Engineer: The target is Immunity protein 22 from Pseudomonadales, possibly a single domain of it: MPHPRQETLNHPDALDCTVYRPDEQDPDAEEQDLGDAKVLITGAFETPLDWDAHQREDYFGEEDPTHFVTAHIECLAKPATKAFFMAESGDYVAVQASLDEVVMYYVYDHEETDHGRHYVLIRDDEEL

The starting design is a 64-residue minibinder: SKMLKFKFRGLKLEMRILMRQYGPKQREELQKLLDEMIERYKAGKLTEEDVKFYRKAMKEVVKQ

Predicted complex (target, then binder):
Amino acid sequence: MPHPRQETLNHPDALDCTVYRPDEQDPDAEEQDLGDAKVLITGAFETPLDWDAHQREDYFGEEDPTHFVTAHIECLAKPATKAFFMAESGDYVAVQASLDEVVMYYVYDHEETDHGRHYVLIRDDEEL
Amino acid sequence: SKMLKFKFRGLKLEMRILMRQYGPKQREELQKLLDEMIERYKAGKLTEEDVKFYRKAMKEVVKQ
């Protein structure tokens, strides 16, 4: 059976993307290009059943809960190389939908699972 | 708020990515929007509604 990383890399629905890391202190600084990756959107984010309304409010803040999705992200670089990275909270996932269209996701949160790191992303632009 | 910070940084990045794909006129227009948005953010005057305005303006520039 494929390793969980290879399952994401080879998934027919996985999207080509680039991951960027902002400078936490300087709003003028260019984001660091970490490299190319595959992102696989797995569905809408569902809060744990044992959360109360206060925990949901703290988590979502003022953002629309329907903008939150779950995903796997695996960089194209091999794990034992200098170019290897793992996306972290605060990173941006840029999907080039066409020459003039970028779909941006924010990495909001993540957790470790038996199948690797599972991310919660916020879709940045929701005009539809 | 923390959502403002995320939305600002996201749009800043998006504008920079798109600039690389356009000619000098559109690139100059996107740079003007980006510079203004950054200055408003640094001054504490940028709102989430302002970010939506800048995103719409950016899309108009690239739409031609």

Where do the two meet?

Analyst: The target's strands present Y20, Y92, V102, M104, Y106 and I122. Around them lie acidic loops: one from P22 to E31, and others carrying E62 and E63, D100, and D124 to E127. The binder has three helices and meets this site mainly through the first. All structures and outcomes here are predictions, and experiments might show something different. Each mutant is compared with the parent sequence, meaning the best design so far.

Engineer: Binder L13, in helix 1, rests against target Y20, E31, Y92 and M104. What does L13M do?

Analyst: It is predicted to diminish binding, and the mutant has no reliable placement on the target. Methionine is also hydrophobic, but its flexible, unbranched chain may fit this patch less snugly.

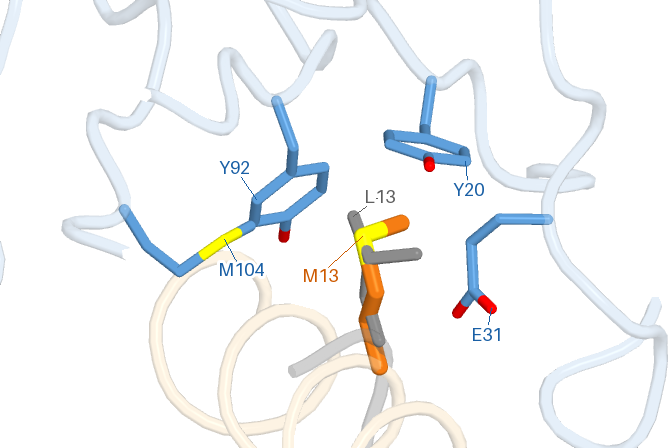
L13M beside target Y20, E31, Y92 and M104, with the old side chain gray, the new one orange and target residues blue. Each close-up shows one of several predicted models, with close polar atoms joined by dashes; only those that persist from model to model count as bonds in the text.

Engineer: And L13F, among the same neighbors?

Analyst: That mutant scores far below the parent sequence, again without a dependable binding mode. A rigid ring is probably the wrong size or shape for the space, so leucine stays.

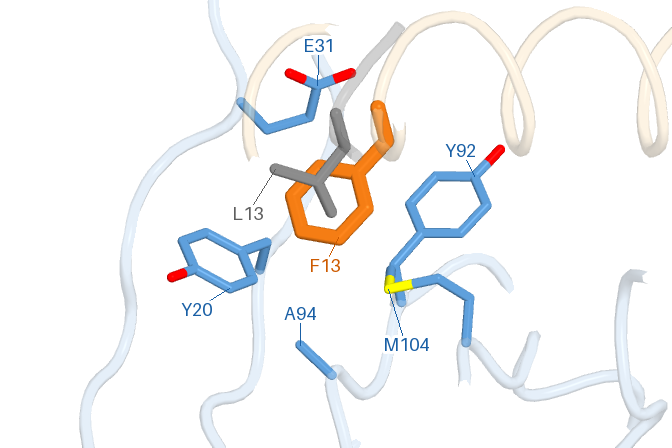
L13F with target Y20, E31, Y92, A94 and M104.

Engineer: In helix 1, R9 touches target P22, E24 and Y92, with a salt bridge and a backbone hydrogen bond to E24. Binder Q21 hydrogen-bonds to target Q96. What about R9Y with Q21M?

Analyst: The pair is predicted to boost binding and is carried forward. Y9 loses the salt bridge but keeps the other contacts and adds target P27, while M21 lies against target D100. Binder K5 now pairs with target E24, and binder I38 reaches P27. An aromatic ring plausibly suits the loop's prolines, though either substitution could be responsible.

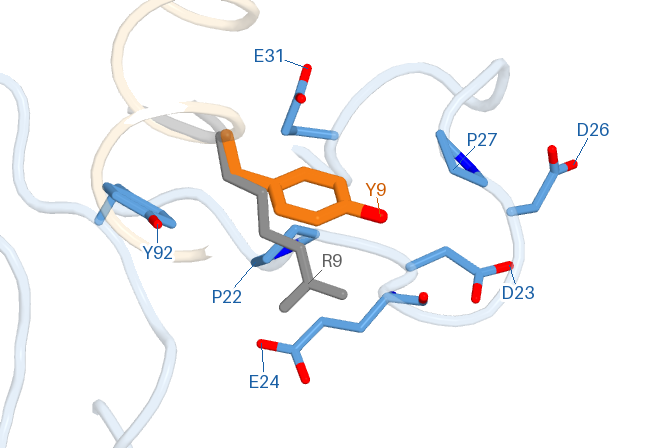
R9Y with target P22, E24, P27, Y92 and nearby residues.

Engineer: Binder K12 hydrogen-bonds to the target backbone at P27 and A29 and forms a salt bridge with E31. R55, in helix 3, pairs with target D124 and touches E126. How does K12H with R55N fare?

Analyst: Predicted binding is much weaker, and the binder's position becomes uncertain. Removing positive charges that face acidic loops is a likely cause, but this mutant cannot separate the two losses.

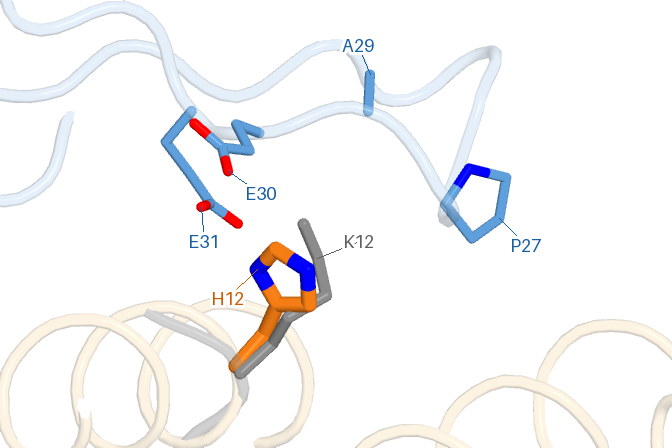
K12H, laid onto the parent sequence's pose, with target P27, A29, E30 and E31.

Engineer: M3, early in helix 1, touches target E63 and I122, while M58 in helix 3 has no consistent contact. What follows from M3R with M58R?

Analyst: This is a better predicted binder and becomes the parent sequence. R3 lies against target E62 and forms a salt bridge with E63, and R58 hydrogen-bonds to the backbone of target D100. Binder K7 switches from target E63 to D124, while binder F6 and L18 reach E63 and D100, respectively. Added positive charge probably suits these loops, although neither arginine can be credited alone.

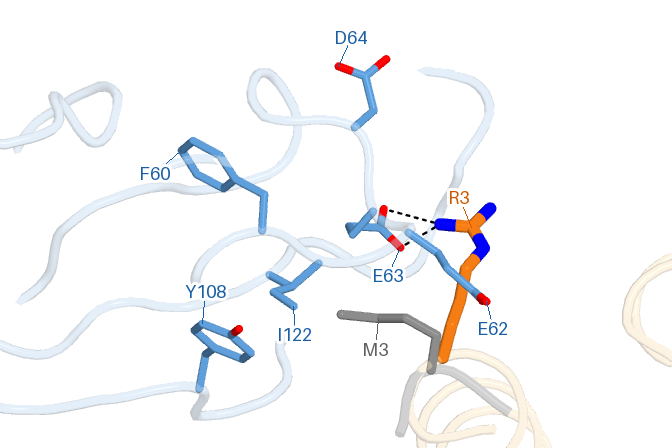
M3R with target E62, E63, Y108, I122 and their neighbors.

Engineer: What about K12Q alone, where the binder's lysine holds target P27, A29 and E31?

Analyst: It is far inferior by the score, with no trustworthy pose. Glutamine can donate hydrogen bonds but has no charge. Together with the histidine mutant, this suggests that the loop needs lysine's reach and charged tip.

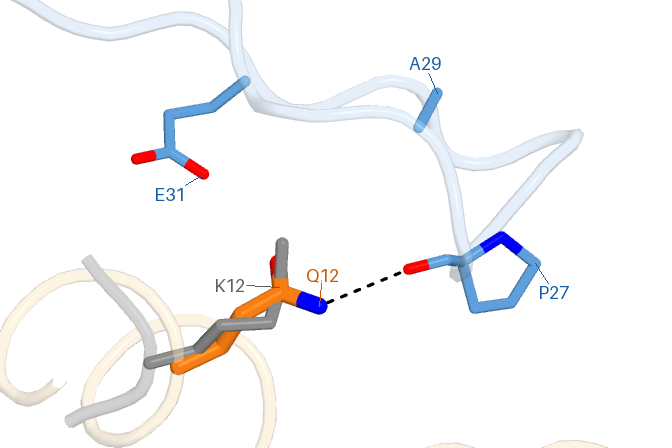
K12Q with target P27, A29 and E31.

Engineer: Binder Y9 sits against target P22, E24, P27 and Y92, and L13 against Y20, E31, Y92 and M104. What happens with Y9R and L13W together?

Analyst: The mutant is a much poorer predicted binder and cannot be placed with confidence. Tryptophan may overfill the leucine's space, in line with L13F, but losing the tyrosine could also contribute.

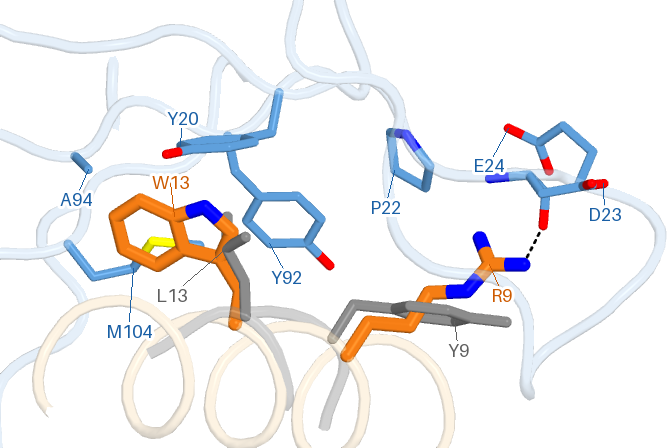
Y9R and L13W with target residues including Y20, P22, E24, Y92 and M104.

Engineer: K5, in helix 1, lies along target E24 and forms a salt bridge with it. What does K5Q give?

Analyst: It scores below the parent sequence. Q5 still hydrogen-bonds to E24, but a neutral bond probably replaces the charge pair only in part. Elsewhere, binder K7 regains target E63 as F6 leaves it, and binder K59 touches target E126.

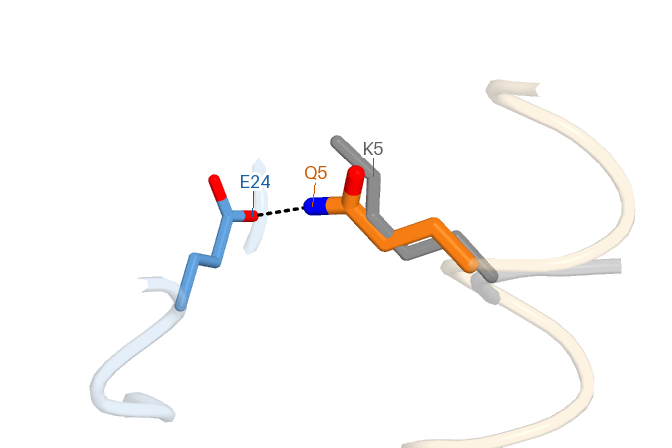
K5Q with target E24.

Engineer: E14, in the same helix, only grazes target V102 and M104. How about E14Q?

Analyst: It is predicted to diminish binding greatly. Q14 contacts target M104 and L128, while binder Y9 loses its hydrogen bond to the E24 backbone and binder L18 leaves D100. These modest shifts do not readily explain so large a drop.

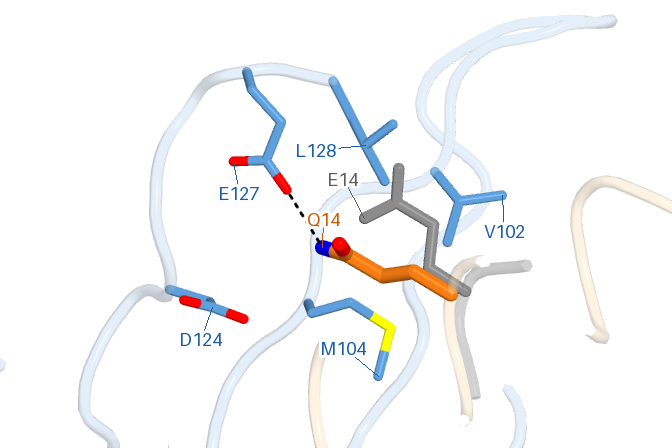
E14Q with target V102, M104, D124, E127 and L128.

Engineer: Binder Y9 has that hydrogen bond to target E24, plus its packing against P22, E24, P27 and Y92. What does Y9Q do?

Analyst: Predicted binding is weaker. Q9 retains only P22 and Y92, and binder K5 no longer packs against E24. The broad ring seems to span this loop better than a slender side chain.

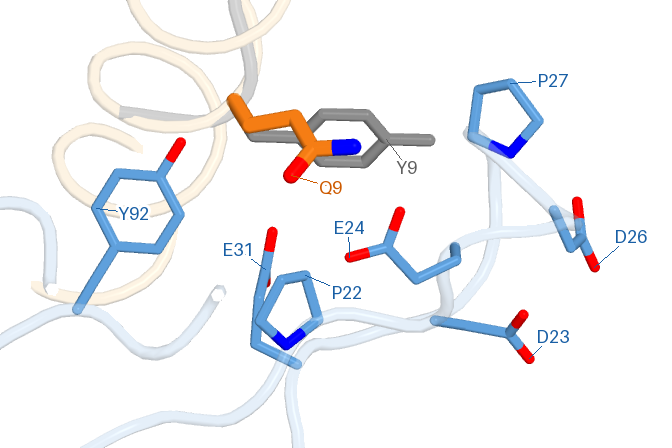
Y9Q with target P22, E24, P27, Y92 and surrounding residues.

Engineer: R16, in helix 1, hydrogen-bonds to the target backbone at D28 and A29, touches E30 and pairs with E31. Suppose R16H comes with E14Y, at the position that grazes V102 and M104?

Analyst: That mutant is inferior by the score. H16 keeps E30 and hydrogen-bonds to E31, but the salt bridge and backbone bonds are gone. Y14 touches target L128, binder K7 pairs with target D125, and binder L18 loses D100. The shorter, mostly neutral histidine may hold the loop less well, though position 14 could also account for the loss.

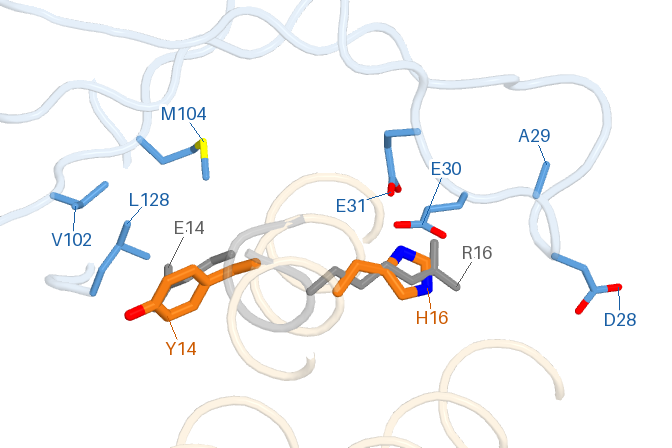
R16H and E14Y with target D28 to E31, V102, M104 and L128.

Engineer: F8, also in helix 1, leans on target P27. What is the effect of F8G?

Analyst: The mutant scores far below the parent sequence, and no convincing complex emerges. Glycine removes the ring that meets the proline and tends to destabilize helices, so both effects may matter.

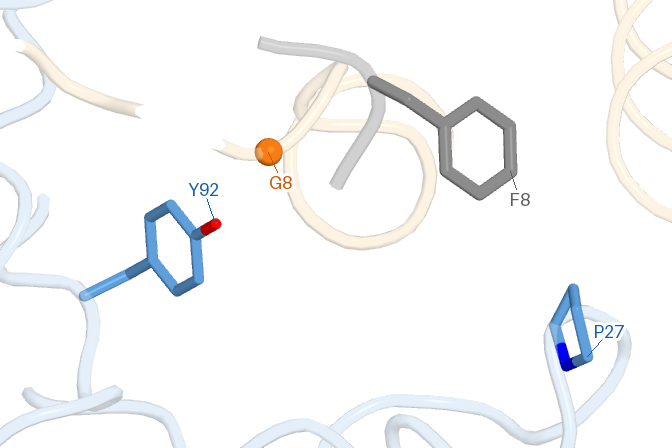
F8G, laid onto the parent sequence's pose, with target P27 and Y92.

Engineer: Further along that helix, I17 contacts target Y20 and V102. And I17T?

Analyst: Predicted binding is far weaker. T17 loses Y20 and only brushes V102. The contacts of binder F6, K7 and L18 with target E63, D124 and D100 also disappear. A smaller, polar residue probably covers this hydrophobic surface poorly and may let the helix shift.

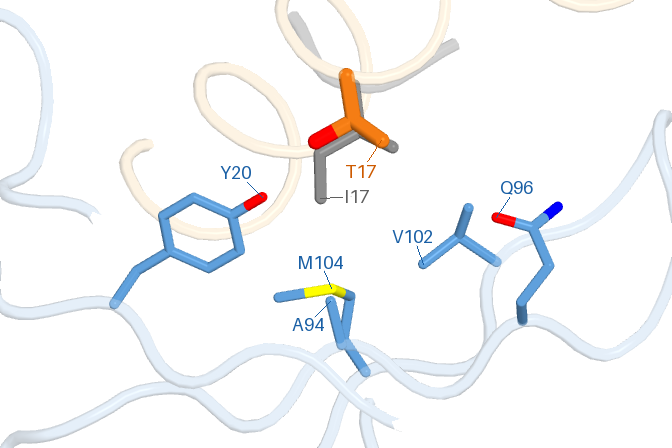
I17T with target Y20, A94, Q96, V102 and M104.

Engineer: Binder Y9 spans the target's P22 and P27, and L13 sits on Y20, Y92 and M104. What if Y9R comes with L13A?

Analyst: The result is a far poorer predicted binder, with no reliable pose. Alanine likely leaves a gap, although Y9R clouds the attribution. Every replacement at position 13, whether smaller, similar or larger, is consistent with a preference for leucine's shape.

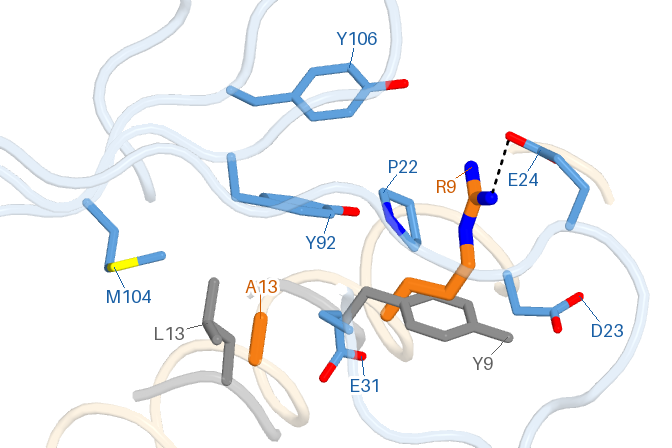
Y9R and L13A with target residues including P22, E24, E31, Y92 and M104.

Engineer: L34, in helix 2, makes no lasting contact with the target. What does L34R do?

Analyst: It is superior by the score and joins the parent sequence. R34 forms salt bridges with target E30 and E31. Binder R16 gains a salt bridge to E30 but gives up its backbone bonds to D28 and A29. Binder G10 gains a backbone hydrogen bond to target Y92, E14 settles against target M104, and F6 leaves target E63. The likely benefit is a long, positive side chain reaching acids that leucine cannot engage.

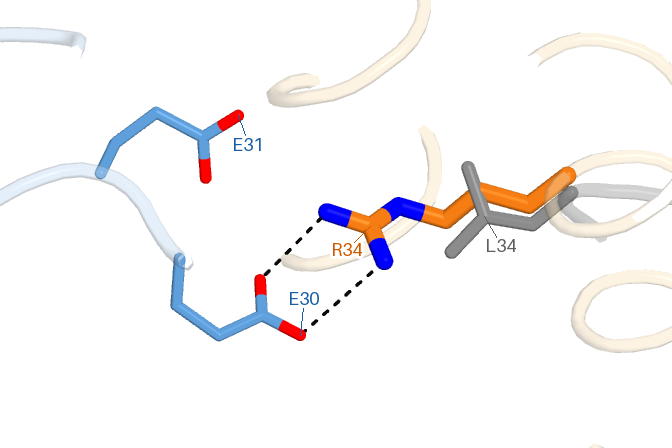
L34R with target E30 and E31.

Engineer: F6, in helix 1, rests on target Y106 and I122 and has a backbone hydrogen bond to Y92. How does F6R compare?

Analyst: Predicted binding is stronger, and the substitution is kept. R6 preserves those contacts, packs against target E63 and forms salt bridges with E63 and D124. Binder R3 loses its salt bridge to E63, while it and S1 gain hydrogen bonds to target E62. Arginine's hydrocarbon stem apparently does the ring's packing job while its tip reaches the neighboring acids.

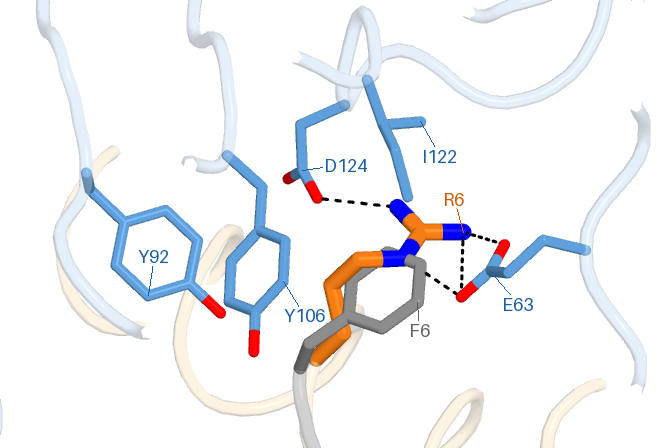
F6R with target E63, Y92, Y106, I122 and D124.

Engineer: Next to it, binder K7 now pairs with target E126. What comes of reversing the charge with K7E?

Analyst: The mutant scores about level with the parent sequence, so K7 stays. E7 sits near the like-charged E126, and binder Y9 loses a hydrogen bond to the target's D23 backbone, but binder K59 gains a salt bridge with target E127. That may compensate, or the original pair may contribute little.

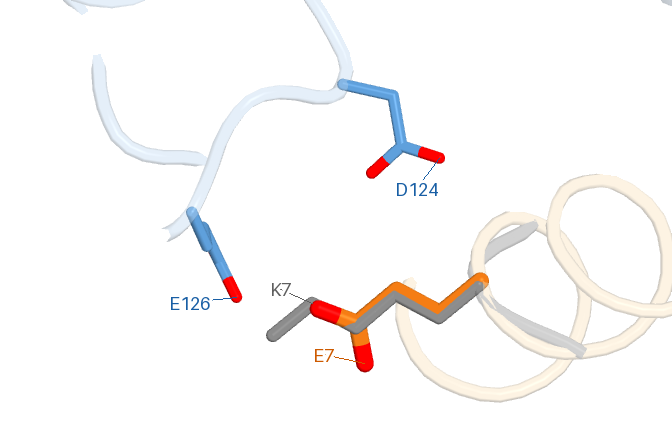
K7E with target D124 and E126.

Engineer: Binder R3 touches target E62 and E63, with a salt bridge to E62 and a hydrogen bond to its backbone. What about R3L?

Analyst: Predicted binding is essentially unchanged, and R3 is retained. L3 still packs against both glutamates, although the polar bonds to E62 vanish, including the one from binder S1. Charge at position 3 thus seems dispensable, at least with R6 present.

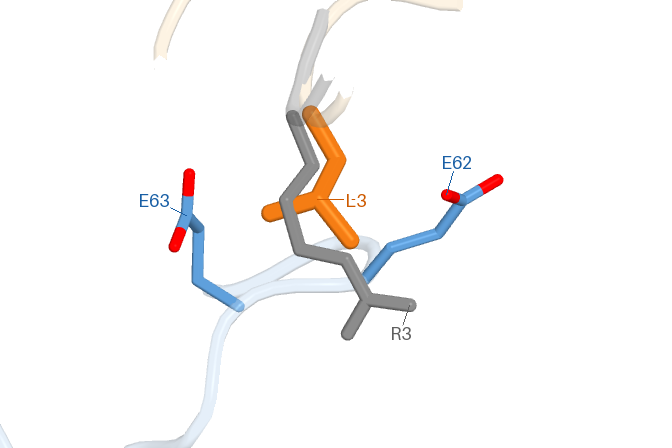
R3L with target E62 and E63.

Engineer: Which design is best overall?

Analyst: It carries M3R, F6R, R9Y, Q21M, L34R and M58R, scores far above the start, and has a confidently predicted interface. Its sequence is: SKRLKRKFYGLKLEMRILMRMYGPKQREELQKLRDEMIERYKAGKLTEEDVKFYRKARKEVVKQ

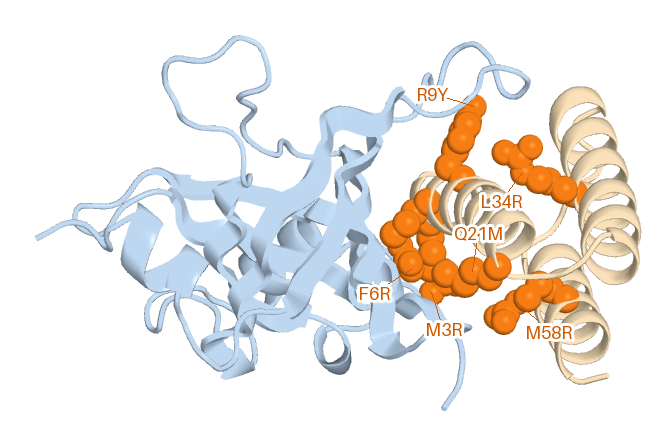
The whole final complex, with the target pale blue, the binder pale orange and side chains that differ from the start as orange spheres.

Engineer: What does this target want from a binder?

Analyst: The predictions favor a helix with a closely fitted hydrophobic center. Binder L13 and I17 cover the strand surface formed by target Y20, Y92, V102 and M104. Aromatic rings at binder positions 8 and 9 meet target P27, and Y9 extends to P22 and Y92.

Around that center, they favor long, positive side chains that reach the acidic loops. Binder K5 pairs with target E24, and binder K12, R16 and R34 converge on target E31. Binder R6 combines packing on target Y106 and I122 with salt bridges to E63 and D124. Not every salt bridge matters equally, since binder position 3 tolerates leucine and position 7 tolerates glutamate. The separate contributions of binder R16, M21, R55 and R58 remain unresolved.

The predictions argue against reshaping binder L13, putting a small polar residue at 17, removing the rings at 8 or 9, or neutralizing K5 or K12. They also favor keeping binder E14, for reasons its contacts leave unclear, so removing a negative charge is not automatically helpful even against this acidic site.